The starting design was a 113-residue nanobody directed at a regulatory protein from Bacillales, possibly a single domain of that protein.

Target sequence: MTTLKIGHGNIVIAHRVLTIEEAATETVRRIMRKEQDENRLVDGTAGHKTRSLIFMNSGHVVASAIRKKTLIRRLKEKRSGKNKDGNHVDSE

Starting nanobody: DVQLQASGGGSVQAGGSLRLSCVASQNLPSGWSLGWYRQVPGSQRERVALITDFLINYAGSVEGRFTISRDNAKNSIYLQMNNLKPEDSAVYYCRAEGSREYWGQGTQVTVSS

Structure prediction before any mutation:
């Protein structure tokens, strides 16, 4: 099991991430509001500006203060097998 | 009703490690938030770590030192606490929350300098 750090102590399960989008367009902001109204938005920003939305295969959306580009780079490193994180503990 | 039983507390010198365990009396639903909280006398309980099916969260004061994990086959969650500091001394409680909320009994962690 591989994890992805998304800021402010929040960590998501990497293989459960469907897509990551920048929170910069009105369409994305409308999606955020809809997911919040349906109690599926998880705030991972600790009150900082939302820069990306992480869409999970559970149907939840996680807001992060980290830019999409950074999160995509981290996710690619995890999936390429180059990342040997001795501090990560597998969740089951 | 689900009953949660916490164990693994004790006394340790600063820099030491402890592992807390919390066992549920029956299956914990997959959509629930499971976690550890701690309380120092005179203060409110504070969140230490949470785990769901897709997300893990740590309080800033413990990030990098504590690791939460879950073993569904054993109906258990764990908190591995490394590099313990005197300010980590508290009663630790496990919690399960979804459509209902359950708390375990506390387990005392004491870290001496």
């Amino acid at each position: 099991m591989t994890t992805l750090k998304i800021g402010h102590g929040n960590i998501v399960i990497a293989h459960r991430v469907l897509t990551i989008e920048e929170a910069a367009t009105e369409t994305v902001r409308r999606i955020m509001r809809k997911e919040q109204d349906e109690n599926r938005l998880v705030d991972g920003t600790a009150g900082h500006k939302t820069r990306s939305l992480i869409f999970m295969n559970s149907g939840h959306v996680v807001a992060s203060a980290i830019r999409k580009k950074t999160l995509i780079r981290r996710l690619k490193e995890k999936r390429s097998g180059k990342n040997k994180d001795g501090n990560h503990v597998d969740s089951e | 009703d689900v009953q949660l039983q916490a164990s693994g507390g004790g006394s340790v010198q600063a820099g030491g490690s402890l592992r807390l365990s919390c066992v549920a009396s029956q299956n914990l639903p997959s959509g629930w938030s499971l976690g550890w909280y701690r309380q120092v006398p005179g203060s409110q309980r504070e969140r230490v770590a949470l785990i769901t099916d897709f997300l893990i969260n740590y309080a800033g004061s413990v990030e990098g030192r504590f690791t939460i994990s879950r073993d569904n086959a054993k109906n258990s969650i764990y908190l591995q606490m490394n590099n313990l500091k005197p300010e980590d001394s508290a009663v630790y409680y496990c919690r399960a929350e979804g459509s209902r909320e359950y708390w375990g009994q506390g387990t005392q962690v004491t870290v001496s300098s």

Residues are numbered sequentially along each chain, without an antibody numbering scheme. All structures and outcomes here were computed, with each verdict resting on the score of a predicted interface and none on an experiment.

The nanobody met the target mainly through CDR2, which lay alongside a target strand and the loop leading into it. Binder Phe54, Ile56 and Tyr58 formed main-chain hydrogen bonds with target Ile13, Ile11 and Gly9, respectively. The Phe54 ring rested against target Val42, Met56, His60 and Val62, and Tyr58 against target Ile11. Binder Asp53 made a backbone hydrogen bond to target Arg16, and binder Asn57 bonded to target Asn10. Outside the loop, framework Asn72 reached the backbone of target Glu92.

Each round made one swap in the parent sequence, meaning the best nanobody up to that point.

## Round 1: F54Q

F54Q scored far below the starting design. Binder Phe54 had paired with the main chain of target Ile13 while covering a largely nonpolar patch of the target. With glutamine, the nanobody could not be placed reliably, so there were no new contacts to inspect. The flexible amide may have given up the ring's packing without supplying anything in return.

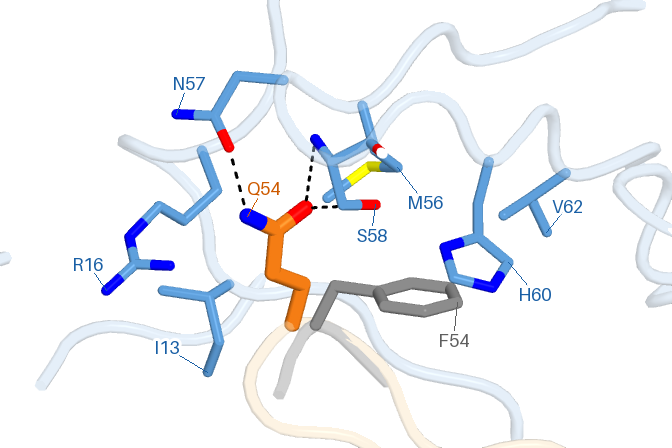
F54Q is shown with the old side chain in gray, the new one in orange and the target residues, including Ile13, Met56, His60 and Val62, in blue. These views use one predicted model apiece and draw its polar contacts as dashes; only those that persist from model to model count as bonds in the text.

## Round 2: L55I

By the score, L55I was far inferior to the parent sequence. Binder Leu55 had only grazed the target, near Val12, Val42 and Val62 among others, and the isoleucine variant gave no dependable complex. Isoleucine branches closer to the backbone, which the loop may have accommodated poorly as it then sat. The light contacts alone did not explain so large a drop.

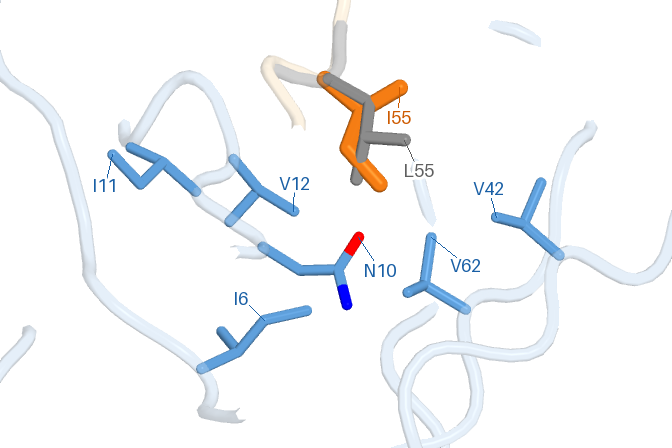
L55I is shown among target Ile6, Asn10, Ile11, Val12, Val42 and Val62.

## Round 3: I51N

The I51N swap scored far below the parent sequence. Binder Ile51 had no consistent contact with the target, yet asparagine left the docking uncertain. The effect was presumably indirect: a nonpolar side chain here may support CDR2 from within the nanobody, a job that suits a small amide poorly.

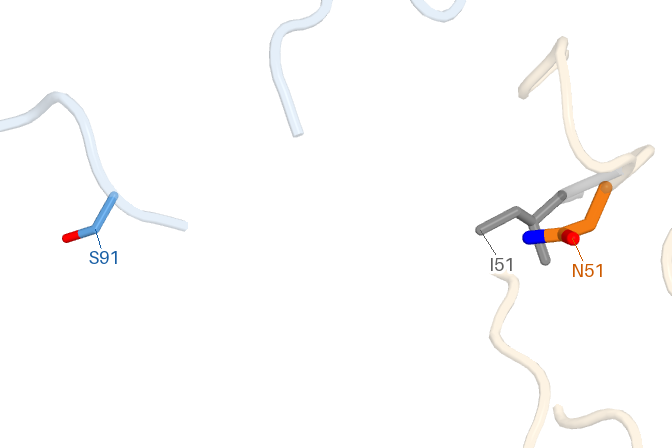
I51N is shown with target Ser91.

## Round 4: I51M

I51M scored about level with the parent sequence and was not carried forward. Neither isoleucine nor methionine engaged the target in a lasting way. Taken with the asparagine result, this suggested that binder position 51 needed hydrophobic character more than an exact shape.

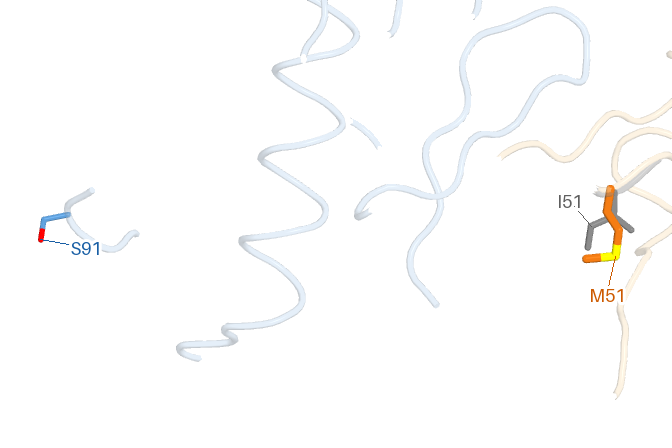
I51M is shown with target Ser91.

## Round 5: I56D

With I56D, the score fell far below that of the parent sequence. Binder Ile56 had paired with the backbone of target Ile11, whereas the variant had no trustworthy placement. A carboxylate is costly to strip of water, and setting one beside a nonpolar target residue probably disfavored that pairing.

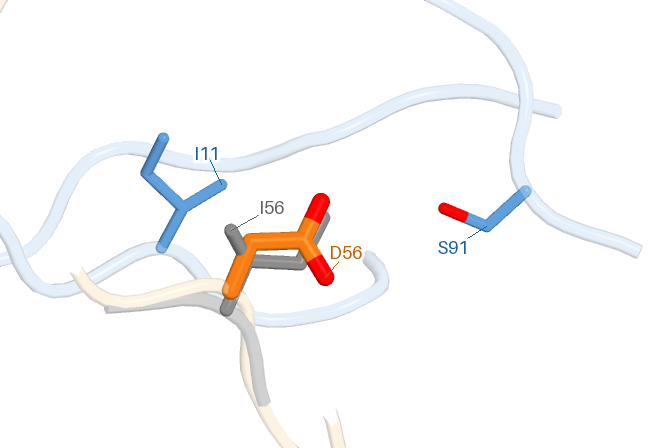
I56D, laid onto the earlier design's pose, is shown with target Ile11 and Ser91.

## Round 6: D53L

D53L proved far inferior by the score. Binder Asp53 had made a backbone hydrogen bond to target Arg16, and with leucine the prediction failed to settle on an arrangement. Leucine has the same backbone groups, so the cause was not obvious. The swap may have altered the loop's turn, or removed a useful negative charge near the arginine.

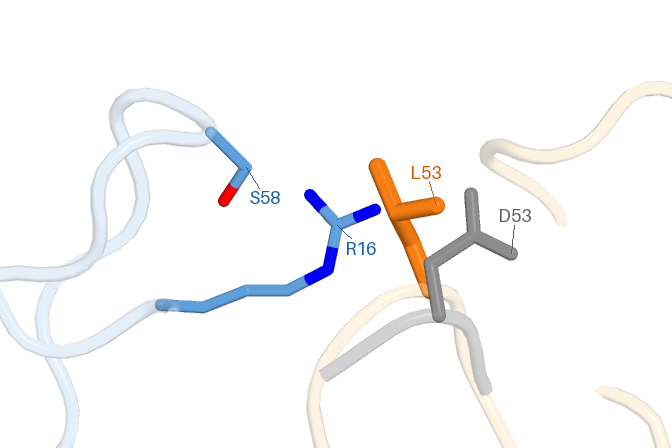
D53L is shown beside target Arg16 and Ser58.

## Round 7: I56W

I56W scored above the starting design and became the parent sequence. Binder Trp56 kept the main-chain bond to target Ile11 and added side-chain packing against target Ile11 and Ile13. Alternate residues of a strand point the same way, so these isoleucines plausibly offered one nonpolar surface for the broad indole ring.

The nanobody also shifted. Its Arg47 gained a hydrogen bond to the backbone of target Asp43, and its Asp53 traded the backbone bond to target Arg16 for a salt bridge. Binder Phe54 left target Val42 and met Arg16, while binder Asn57 stopped packing against target Asn10. Some of the gain may have come from this rearrangement.

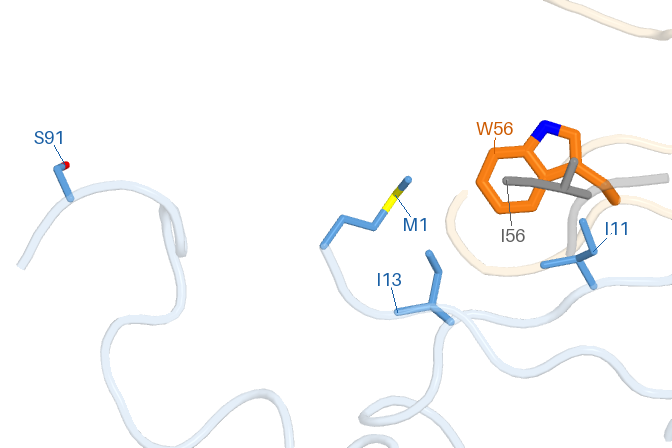
I56W is shown with target Met1, Ile11, Ile13 and Ser91.

## Round 8: N57S

N57S scored far below the new parent sequence. Binder Asn57 had hydrogen-bonded to target Asn10 and the backbone of target Asp43, while lying against target Val42. No reliable complex emerged with serine. Its hydroxyl can form hydrogen bonds, but it probably lacked the reach to join both partners as the amide-bearing residue had.

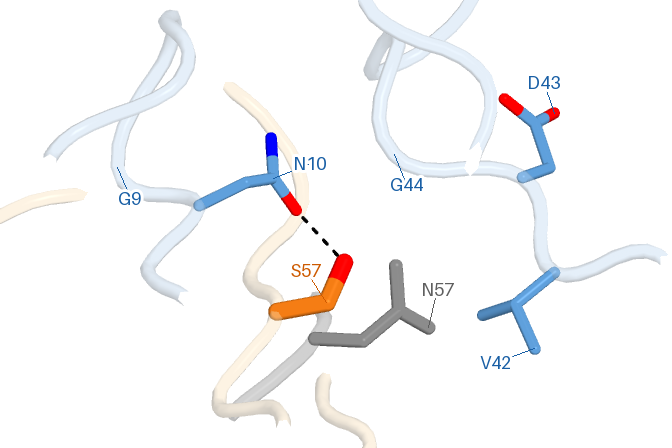
N57S is shown with target Gly9, Asn10, Val42, Asp43 and Gly44.

## Round 9: F54D

F54D was superior by the score and joined I56W in the parent sequence. In the shifted pose, binder Phe54 had lain against target Arg16, Met56, Ser58 and His60, a fairly polar setting. Asp54 retained the main-chain bond to target Ile13 and touched Ile13, Arg16 and Met56. It also formed a salt bridge with Arg16 and hydrogen bonds to the side chain and backbone of Ser58, while binder Asp53 lost its own bridge to Arg16.

A short carboxylate appeared well matched to the arginine and serine. Glutamine had lacked that charge, although it was tested before Trp56 was present, so the two swaps were not directly comparable.

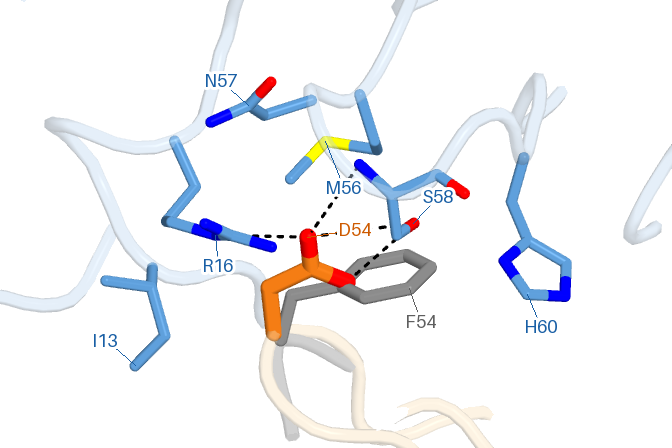
F54D is shown with target residues including Ile13, Arg16, Met56, Ser58 and His60.

## Round 10: W56L

The W56L variant scored far below the parent sequence. Binder Leu56 held on to target Ile11 through both backbone bonding and packing, but did not reach Ile13 as tryptophan had. The nanobody moved, and its Asp54 lost the main-chain bond to target Ile13 along with packing against Ile13 and Arg16. New contacts from binder Ser30 and Asp53 to target His60, and from binder Leu55 to target Asn10, did not compensate. Position 56 apparently needed breadth as well as hydrophobicity.

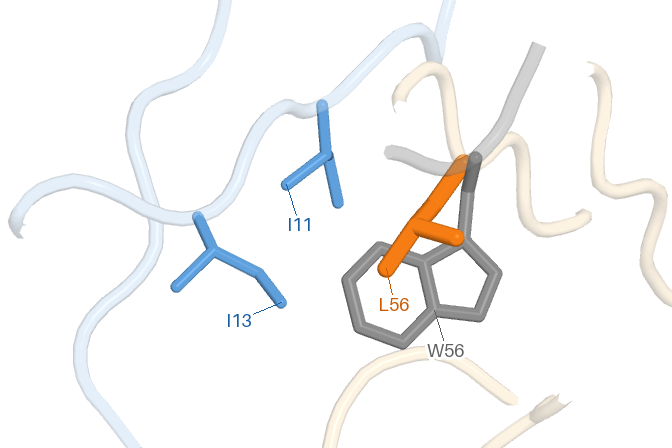
W56L is shown against target Ile11 and Ile13.

## Round 11: L55I

L55I, now made alongside Asp54 and Trp56, scored above the parent sequence and was carried forward. Binder Leu55 had rested on target Val42 and Val62. Isoleucine kept both and extended to target Met56 and His60, although binder Asp54 lost its bond to the backbone of target Ser58.

Ile55 thus covered the patch that Phe54 had occupied at the start. The same swap had scored far below its parent in round 2, perhaps because the phenyl ring then filled that space. The value of a swap depended on its neighbors.

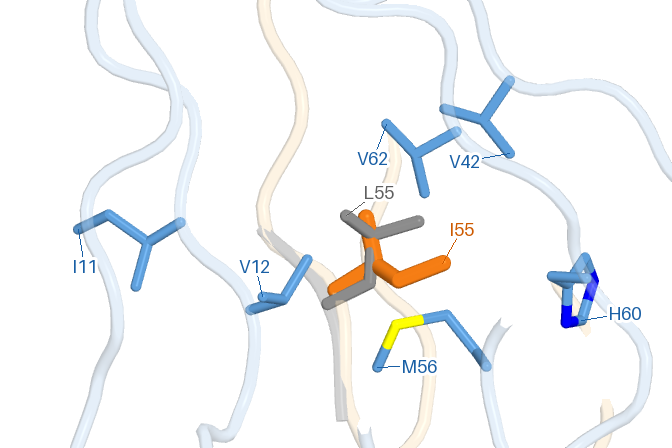
L55I is shown with target Ile11, Val12, Val42, Met56, His60 and Val62.

## Round 12: W32Y

W32Y left the score essentially unchanged, and the parent sequence kept Trp32. This CDR1 position made no persistent contact with the target as either residue. Exchanging one aromatic ring for another away from the interface seemed to matter little.

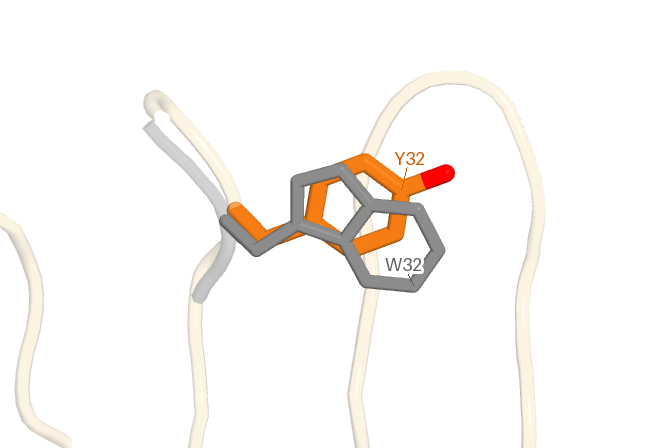
W32Y is shown with no target residue close enough to be drawn.

## Round 13: D53M

D53M was comparable to the parent sequence by the score and was not kept. Binder Asp53 by now only brushed target Ile13, and methionine settled against target Arg16 and Ser58 without benefit. The contrast with D53L suggested that the charge at position 53 became dispensable once binder Asp54 held the salt bridge, though methionine's greater flexibility could also have mattered.

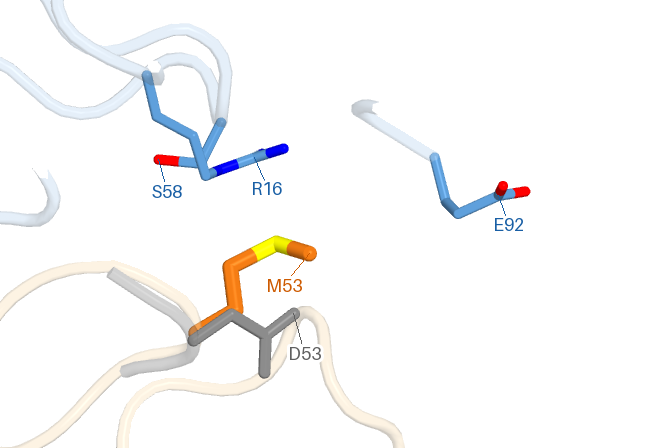
D53M is shown with target Arg16, Ser58 and Glu92.

## Round 14: D54F

D54F, which restored the original residue, was far inferior by the score. Binder Phe54 preserved the main-chain bond to target Ile13 and lay against Ile13, Arg16 and Ser58. However, the salt bridge to Arg16, the hydrogen bond to Ser58 and the contact with target Met56 were gone, and binder Thr52 came away from target His60. With Ile55 covering the nonpolar patch, the ring probably had little to offer in exchange for those polar bonds.

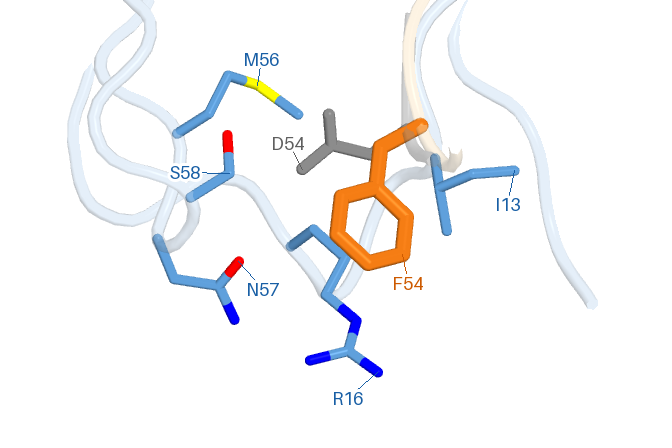
D54F is shown with target residues including Ile13, Arg16, Met56 and Ser58.

## Round 15: L28I

L28I scored on a par with the parent sequence, which stayed as it was. Binder position 28, in CDR1, had no stable target contact before or after. The leucine-to-isoleucine exchange that mattered at position 55 presumably had no target surface to act on here.

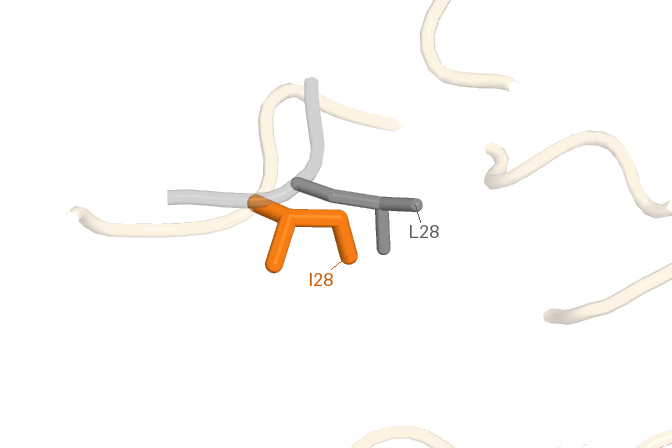
L28I is shown without target residues, since none lay near enough to draw.

## Round 16: E97N

With E97N the score stayed about the same, and the swap was not adopted. Binder Glu97, in CDR3, had hydrogen-bonded to target Asn39, whereas the shorter asparagine found no regular partner. Meanwhile, binder Asp54 regained its bond to the backbone of target Ser58. Either the CDR3 bond contributed little or the two changes offset each other.

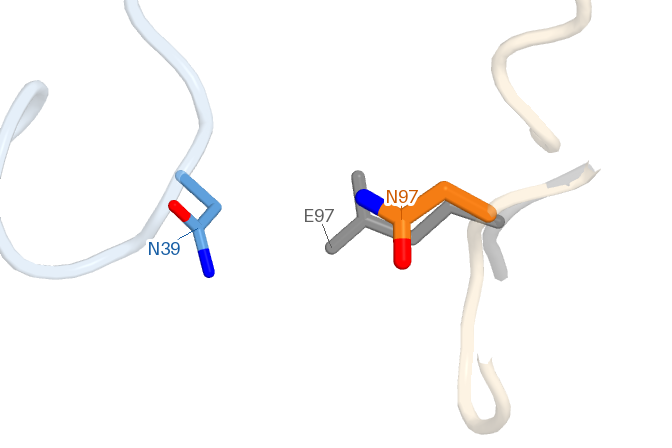
E97N is shown with target Asn39.

## The final design and the target's preferences

The best design was the one from round 11, carrying F54D, L55I and I56W. It scored far above the start, and its interface was predicted with confidence.

Final nanobody: DVQLQASGGGSVQAGGSLRLSCVASQNLPSGWSLGWYRQVPGSQRERVALITDDIWNYAGSVEGRFTISRDNAKNSIYLQMNNLKPEDSAVYYCRAEGSREYWGQGTQVTVSS

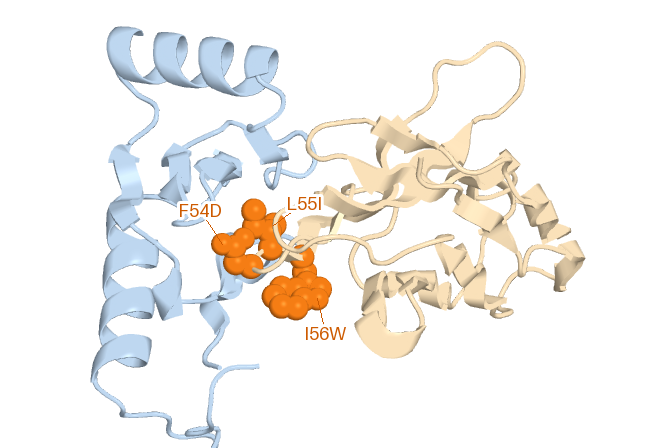
The whole final complex is shown with the target in pale blue, the binder in pale orange and the side chains changed by F54D, L55I and I56W as orange spheres.

The predictions favored a CDR2 whose backbone paired with target Ile11 and Ile13, with binder positions 54 to 57 carrying the interface. Position 54 did best with a short acidic side chain facing target Arg16 and Ser58. With that in place, position 55 favored a beta-branched hydrophobe on target Val42, Met56, His60 and Val62. Position 56 favored a large aromatic ring spanning target Ile11 and Ile13, and position 57 an asparagine linking target Asn10 and the Asp43 backbone. Binder Arg47, Thr52, Tyr58, Glu63 and Glu97 supplied surrounding contacts.

The swaps at binder positions 28, 32 and 97 made little difference, and position 53 accepted methionine in the remodelled loop, though leucine had fared badly in the original one. The predictions argued against a small polar residue at 51, an acidic or smaller side chain in place of Trp56, a shorter one at 57, and giving up the carboxylate at 54 once the loop had settled around it.